Designing an antibody against a TrfB repressor domain protein

A glutamate at the start of a target helix lies where loops from both chains of the starting antibody Fv meet. The target is a TrfB transcriptional repressor domain-containing protein from Gammaproteobacteria.

Target sequence: MNEEYIRALVTLTRSTSEPTLCAVIEHVCYGESQEKAALKHGVKQEAVARLTTRIKKLDAQVTEISKLKK

Starting design: VH: EVQLVQSGGGLVKPGGSLRLSCAASGIIFLVSDMSWVRQAPGKGLEWVSVIYSTGQIYYADSVKGRFTISRDNSKNTLYLQMNSLRAEDTAVYYCARLKFRKTGTMALDYWGQGTLVTVSS VL: DIQMTQSPSSLSASVGDRVTITCRASQSIGNYLNWYQQKPGKAPKLLIYAASRLESGVPSRFSGSGSETEFTLTISSLHPDDFATYYCQQTYTYSSFTFGQGTKVEIK

A model of the two together, with the target as the first chain:
Amino acid sequence: MNEEYIRALVTLTRSTSEPTLCAVIEHVCYGESQEKAALKHGVKQEAVARLTTRIKKLDAQVTEISKLKK
Amino acid sequence: EVQLVQSGGGLVKPGGSLRLSCAASGIIFLVSDMSWVRQAPGKGLEWVSVIYSTGQIYYADSVKGRFTISRDNSKNTLYLQMNSLRAEDTAVYYCARLKFRKTGTMALDYWGQGTLVTVSS
Amino acid sequence: DIQMTQSPSSLSASVGDRVTITCRASQSIGNYLNWYQQKPGKAPKLLIYAASRLESGVPSRFSGSGSETEFTLTISSLHPDDFATYYCQQTYTYSSFTFGQGTKVEIK
């Protein structure tokens, strides 16, 4: 999953903090640990883990919904 | 090729209002963070405002309560609504893209051509 | 708020000279420091991000160093195209992006 796709998925949600999103991008896209990424961006590791899980769920949902488009 | 094309400048009296526009092409605007930076004649650069793709917004203290940044993702356009203008708001206004880098840092990598705003009696 | 102070405010130099510009932050900002070049009548151009990383297309005679509170932009051998004003900028927070006051590099 690349950064632009993750940012696009997040636009389908009601609110996301920019620091948490940046930490998730470093974790998912650039191989940084959740703990180090959270520390670097001034957020809790739990917030990074929660958003990572939500992004993976959104990706799975978008994948299934895309099968219904013509 | 990336282009940020600005419009909406001009001469306005103190207390007046003006809206600046910045039309983007060659980038995926939906996921782009955007900023305004101004430069008074003969002076240095001053950051004005940022709007993130998440919808979060921040302003420099000198413009809070008077300026409103906004975006229209369907038109790939960034706006700056300027109200209660003062002589010290006279400047060239630049729009720019704020890019998140692999270093985990941000930088203004693409800039518009600039729009002059003159606030004078 | 984080204040950025550049020195010198201006300098005169000849083609081929080594030029050094300093930027100081009022608090530690890690490597959250960018350098920009601006020529009269033109928009600024990004040169260096993350204190030391060269932007694509920028000549290798430009380099950046420093961290925390003290940062340096170096031009190893000045070219005619390098006569311009240079700005540092901090991006340490998500809510404020202050610039230094600028350093004008003029022909001697």
């Amino acid at each position: 999953m690349n950064e632009e796709y993750i940012r696009a998925l997040v636009t389908l949600t009601r609110s996301t903090s920019e620091p948490t999103l940046c930490a998730v991008i470093e974790h998912v896209c650039y191989g940084e640990s959740q703990e180090k990424a959270a520390l670097k961006h001034g957020v809790k590791q739990e917030a990074v883990a929660r958003l990572t899980t939500r992004i993976k769920k959104l990706d799975a949902q978008v994948t299934e919904i895309s099968k219904l488009k013509k | 090729e990336v282009q940020l094309v600005q419009s909406g400048g001009g001469l306005v009296k103190p207390g007046g209002s003006l809206r600046l526009s910045c039309a983007a092409s060659g980038i995926i605007f939906l996921v782009s963070d955007m900023s305004w930076v101004r430069q008074a004649p003969g002076k240095g650069l001053e950051w004005v405002s940022v709007i993130y793709s998440t919808g979060q917004i921040y302003y420099a203290d000198s413009v809070k309560g008077r300026f409103t940044i906004s975006r229209d993702n369907s038109k790939n356009t960034l706006y700056l609504q300027m109200n209660s203008l003062r002589a010290e708001d006279t400047a060239v206004y630049y729009c720019a893209r704020l890019k998140f880098r692999k270093t985990g840092t941000m930088a203004l990598d693409y800039w518009g051509q600039g729009t002059l705003v003159t606030v004078s009696s | 708020d984080i204040q950025m102070t550049q020195s010198p405010s201006s300098l005169s130099a000849s083609v081929g000279d080594r030029v050094t510009i300093t930027c100081r932050a009022s608090q530690s900002i890690g490597n959250y420091l960018n350098w920009y070049q601006q020529k009269p009548g033109k928009a600024p151009k990004l040169l260096i991000y993350a204190a030391s990383r060269l932007e694509s297309g920028v000549p290798s005679r430009f380099s950046g160093s420093g961290s925390e509170t003290e940062f340096t932009l170096t031009i190893s051998s000045l070219h005619p195209d390098d006569f311009a004003t240079y700005y540092c900028q901090q991006t340490y927070t998500y809510s404020s992006f202050t610039f230094g006051q600028g350093t004008k590099v003029e022909i001697k």

All structures and effects on binding here are computed, not measured. H: and L: mark the antibody's heavy and light chains, target residues have no prefix, and numbering is sequential along each chain.

1. How would binding shift with D to S at position H:33 and T to A at position H:54? It is predicted to strengthen. H:D33 gives up a salt bridge with R7, but its negative charge also no longer sits beside E18. In CDR-H2, H:A54 makes a backbone-to-backbone hydrogen bond with T16, which threonine only grazed. Either mutation could be responsible, and both are kept.

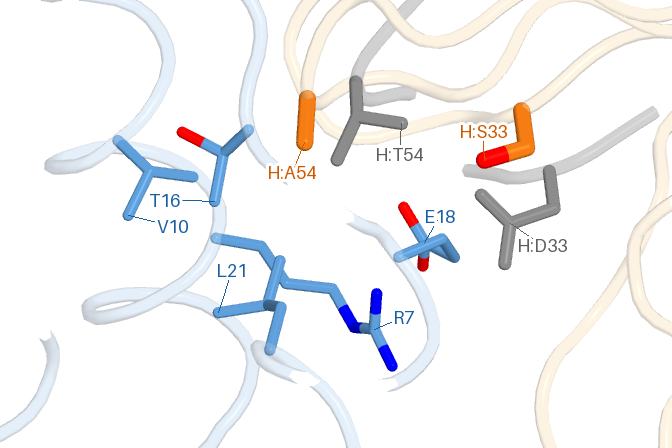
Mutations H:D33 to S and H:T54 to A near R7, T16 and E18, with old side chains gray, new ones orange and target residues blue. The close-ups each come from a single predicted structure, whose polar contacts are dashed; a bond that most other predictions lack is treated as absent in the text.

2. Would L to F at position H:30 make a stronger or a weaker candidate? Much weaker, by prediction. H:L30 in CDR-H1 rests against T11. A rigid ring may fit poorly there, but no reliable bound structure emerges to confirm this. Leucine stays.

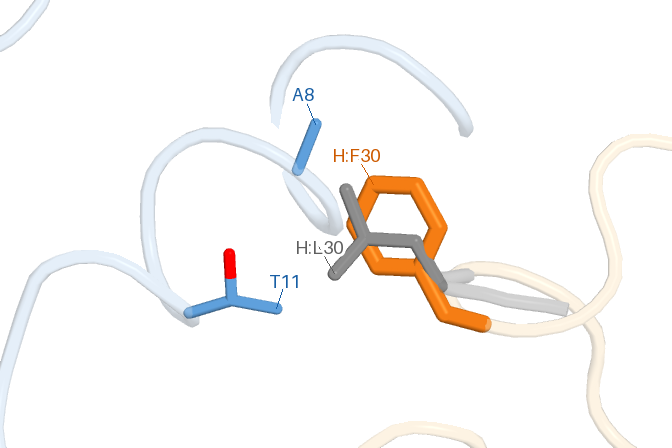
Mutation H:L30 to F beside A8 and T11.

3. Is L to F at position H:108 a good or a bad idea? A good one: predicted affinity rises. Neither side chain at this CDR-H3 position holds a target contact, so the effect is presumably indirect. H:A54 settles against T16 and H:F100 trades R7 and E18 for E3 and I25, while H:Q56 loses a backbone hydrogen bond to S15. The mutation is carried forward.

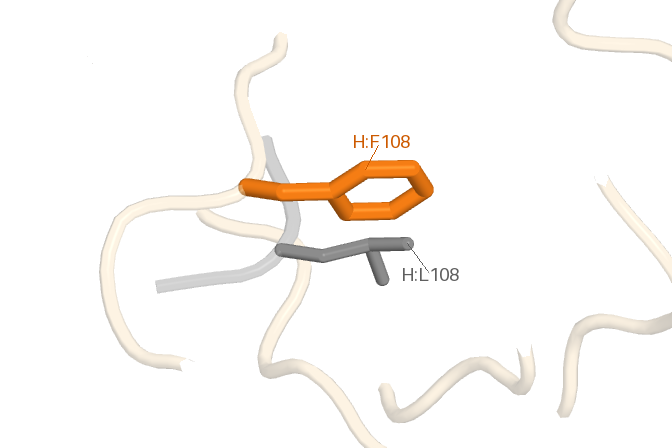
Mutation H:L108 to F, with no target residue close enough to draw.

4. How does A to T at position H:54 alter the interaction? The modelled interaction is greatly diminished. Threonine hydrogen-bonds to E18 but loses the backbone bond and packing with T16, and new salt bridges from H:R97 and H:K99 to E4 do not compensate. This lone reversal suggests that a small side chain lets the two backbones meet. Alanine stays.

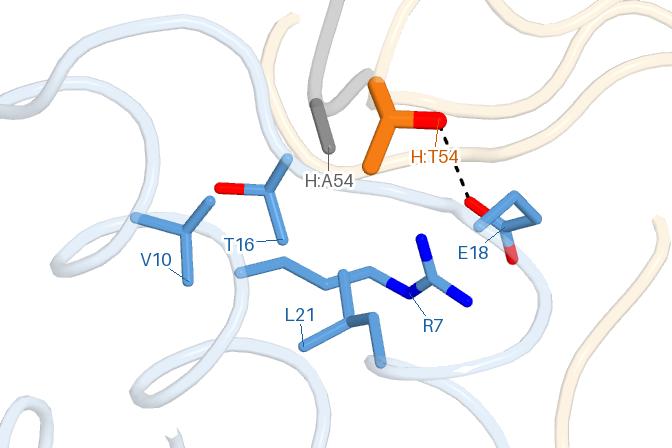
Mutation H:A54 to T near T16, E18 and L21.

5. How do V to I at position H:31 and A to N at position H:54 look for binding? Very poor: predicted binding deteriorates sharply. H:V31 nestles against E4, R7 and A8, and H:A54 against T16. Both replacements are larger and may crowd the target, but the complex is too uncertain to interpret, and neither can be blamed alone. Both are dropped.

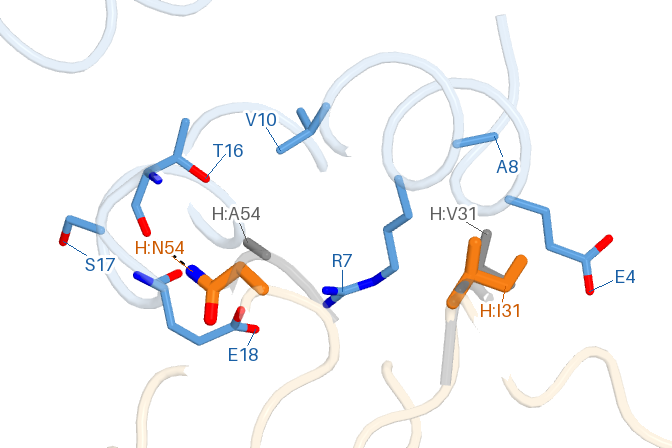
Mutations H:V31 to I and H:A54 to N near E4, R7, A8 and T16.

6. How would binding shift with Y to H at position H:52 and K to H at position H:99? It is expected to weaken greatly. H:Y52 lies against E18, while H:K99 only brushes E4. Histidine offers a smaller ring at the first site and little charge at the second, but without a dependable model of the complex the cause remains open. Neither is kept.

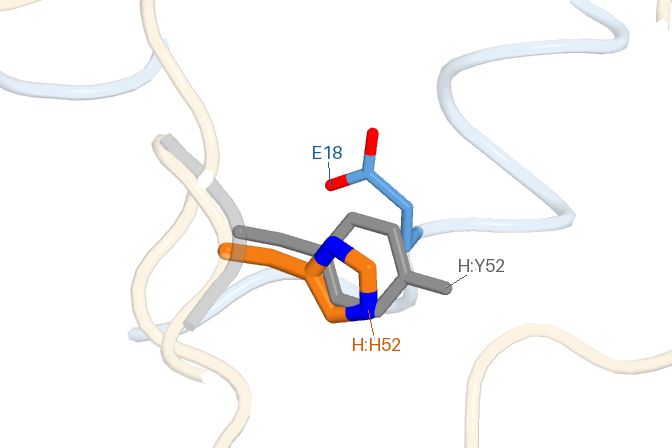
Mutation H:Y52 to H beside E18.

7. Would F to Y at position H:100 give a stronger or a weaker candidate? Weaker, the prediction says. H:F100 in CDR-H3 spans E3, C22, I25, E26 and H41, whereas tyrosine retains only C22. The backbone hydrogen bond from H:T103 to K40 also goes. The added hydroxyl probably suits this partly nonpolar patch poorly, and phenylalanine stays.

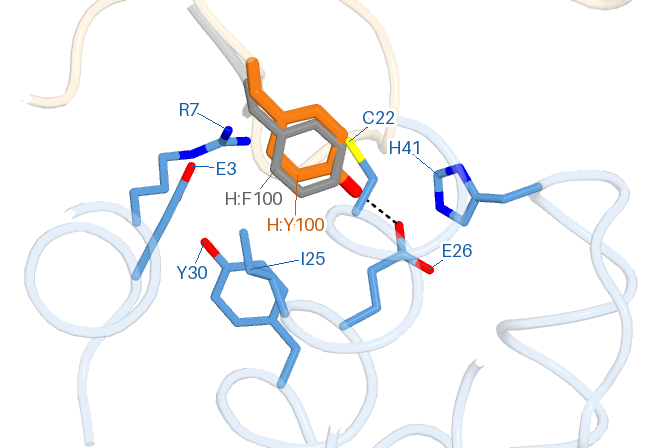
Mutation H:F100 to Y among E3, C22, I25, E26 and H41.

8. Is Q to K at position H:56 a good or a bad idea? A bad one: computed binding drops. Glutamine leans on S17 and hydrogen-bonds to the backbone of E18. Lysine lies against S15 and T16 instead, and although H:G55 gains a backbone bond to S15, H:A54 loses its packing with T16. The neutral amide seems better matched to this stretch and is retained.

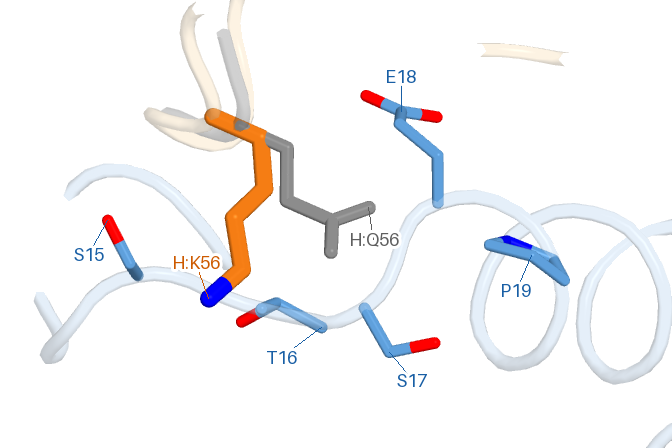
Mutation H:Q56 to K along S15, T16, S17 and E18.

9. How does K to M at position H:102 alter the interaction? It diminishes the predicted interaction. Lysine lies against Y30, while methionine finds no lasting partner, and nearby H:F100 slips off E3 and I25. The aromatic ring of Y30 may prefer a positively charged neighbour. Lysine stays.

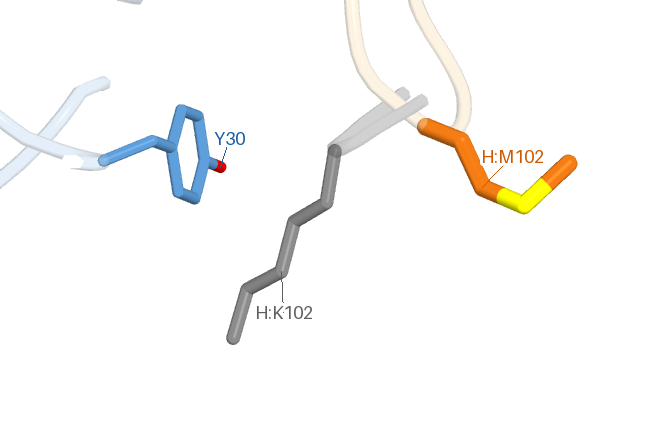
Mutation H:K102 to M beside Y30.

10. How does Y to D at position L:32 look for binding? Poor: modelled binding deteriorates. This CDR-L1 tyrosine only skims K40, and aspartate forms no stable salt bridge in its place. H:F100 also loses E3, I25 and E26, so the tyrosine may help support CDR-H3. It is retained.

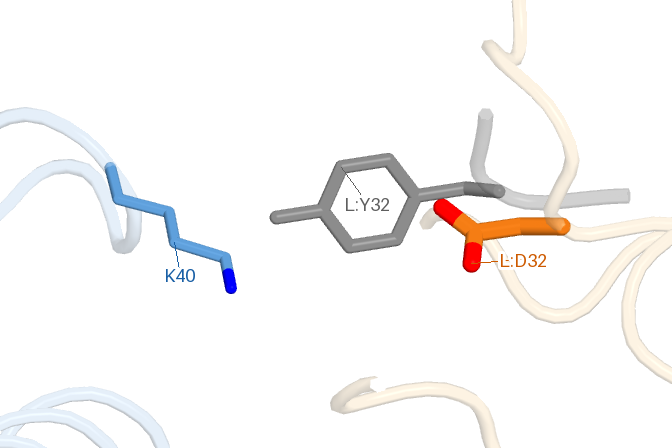
Mutation L:Y32 to D near K40.

11. How would binding shift with Y to H at position L:94? It is predicted to weaken sharply. Both rings at this CDR-L3 position touch E18, P19 and H41, but histidine loses the contact with C22 and the hydrogen bond to H41. Tyrosine's longer reach and hydroxyl probably make the difference, and it stays.

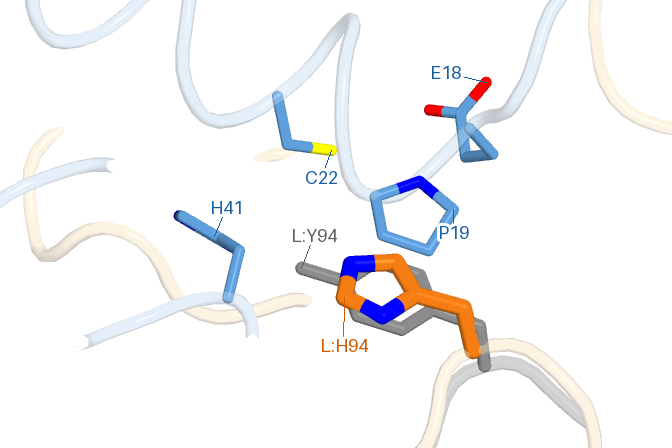
Mutation L:Y94 to H among E18, P19, C22 and H41.

12. Would M to F at position H:106 make a stronger or a weaker candidate? Stronger, as computed. Methionine in CDR-H3 hardly reaches E18 and C22, whereas phenylalanine sits against both. The broad ring seems to fill spare room without disturbing other contacts. This becomes the best design so far.

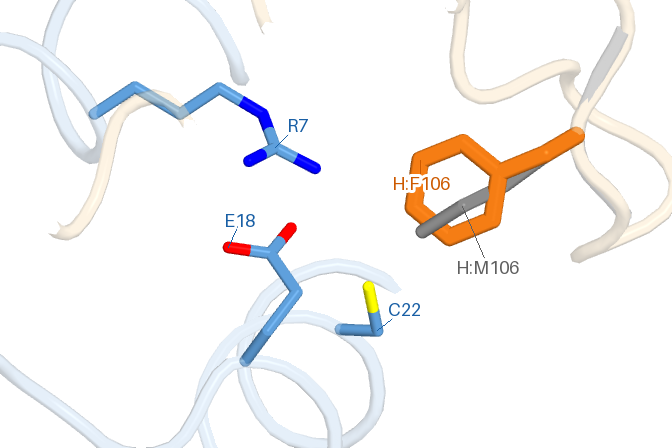
Mutation H:M106 to F near R7, E18 and C22.

13. Are G to L at position H:55 and F to H at position H:100 a good or a bad idea? A bad one: predicted binding drops steeply. Leucine, like glycine, merely grazes S15. Histidine gains hydrogen bonds to E3 and E26 but leaves H41, and L:Y94 loses C22. A more polar ring, the loss of glycine's flexibility, or both could be the cause. Neither mutation is kept.

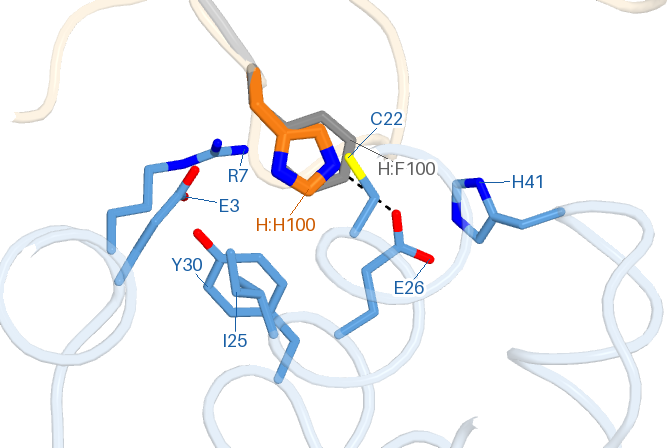
Mutation H:F100 to H among E3, C22, I25, E26 and H41.

14. How does S to L at position H:53 alter the interaction? The computed interaction is much diminished. Serine hydrogen-bonds to R7, while leucine presses against R7 and T11 without that bond. Added bulk apparently cannot replace a small polar partner for the arginine. Serine stays.

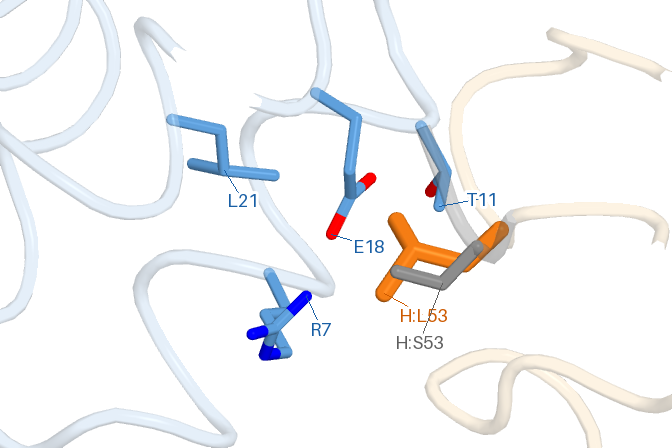
Mutation H:S53 to L near R7 and T11.

15. How does G to S at position L:30 look for binding? Unremarkable, with predicted binding about the same. Neither residue at this CDR-L1 position keeps in contact with the target, which probably explains why. The best design so far keeps glycine.

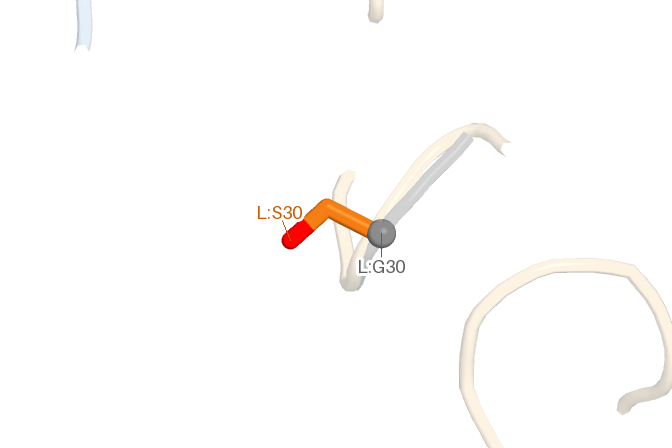
Mutation L:G30 to S, with no target residue close enough to draw.

16. How would binding shift with Y to T at position H:52? It is expected to weaken. Threonine still meets E18, but L:Y94 loses its contact with C22. The larger tyrosine may cover E18 better and steady the surrounding interface. It is retained.

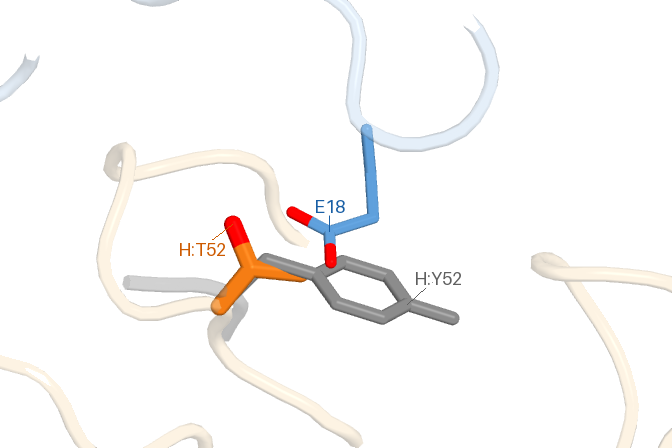
Mutation H:Y52 to T beside E18.

Candidate 12 is the best overall, carrying H:S33, H:A54, H:F106 and H:F108. It is predicted to bind far better than the starting design, with moderate confidence in its modelled interface.

Final design: VH: EVQLVQSGGGLVKPGGSLRLSCAASGIIFLVSSMSWVRQAPGKGLEWVSVIYSAGQIYYADSVKGRFTISRDNSKNTLYLQMNSLRAEDTAVYYCARLKFRKTGTFAFDYWGQGTLVTVSS VL: DIQMTQSPSSLSASVGDRVTITCRASQSIGNYLNWYQQKPGKAPKLLIYAASRLESGVPSRFSGSGSETEFTLTISSLHPDDFATYYCQQTYTYSSFTFGQGTKVEIK

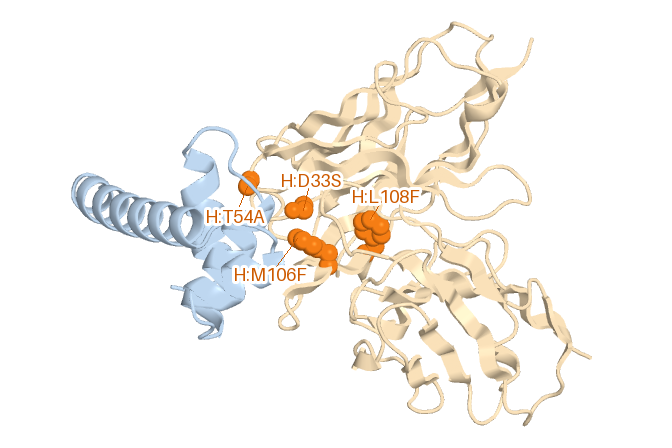
The final complex, with the target pale blue, the binder pale orange and side chains that differ from the start as orange spheres.

The predictions favor aromatic side chains around E18 and C22: tyrosine at H:52, phenylalanine at H:106, tyrosine at L:94 with its hydrogen bond to H41, and phenylalanine at H:100 reaching across to I25 and E26. In CDR-H2 they favor serine at H:53 for R7, alanine at H:54 for the backbone of T16, and glutamine at H:56 for the backbone of E18. Aliphatic H:L30 and H:V31 cover the target's first helix, H:K102 meets Y30, and the backbone of H:T103 bonds to K40. H:F108 and L:Y32 appear to help indirectly, while the separate value of H:S33 is untested.

They disfavor extra bulk at H:30, H:53 and H:54, a more polar ring at H:100, smaller side chains at H:52 and L:94, lysine at H:56 and methionine at H:102.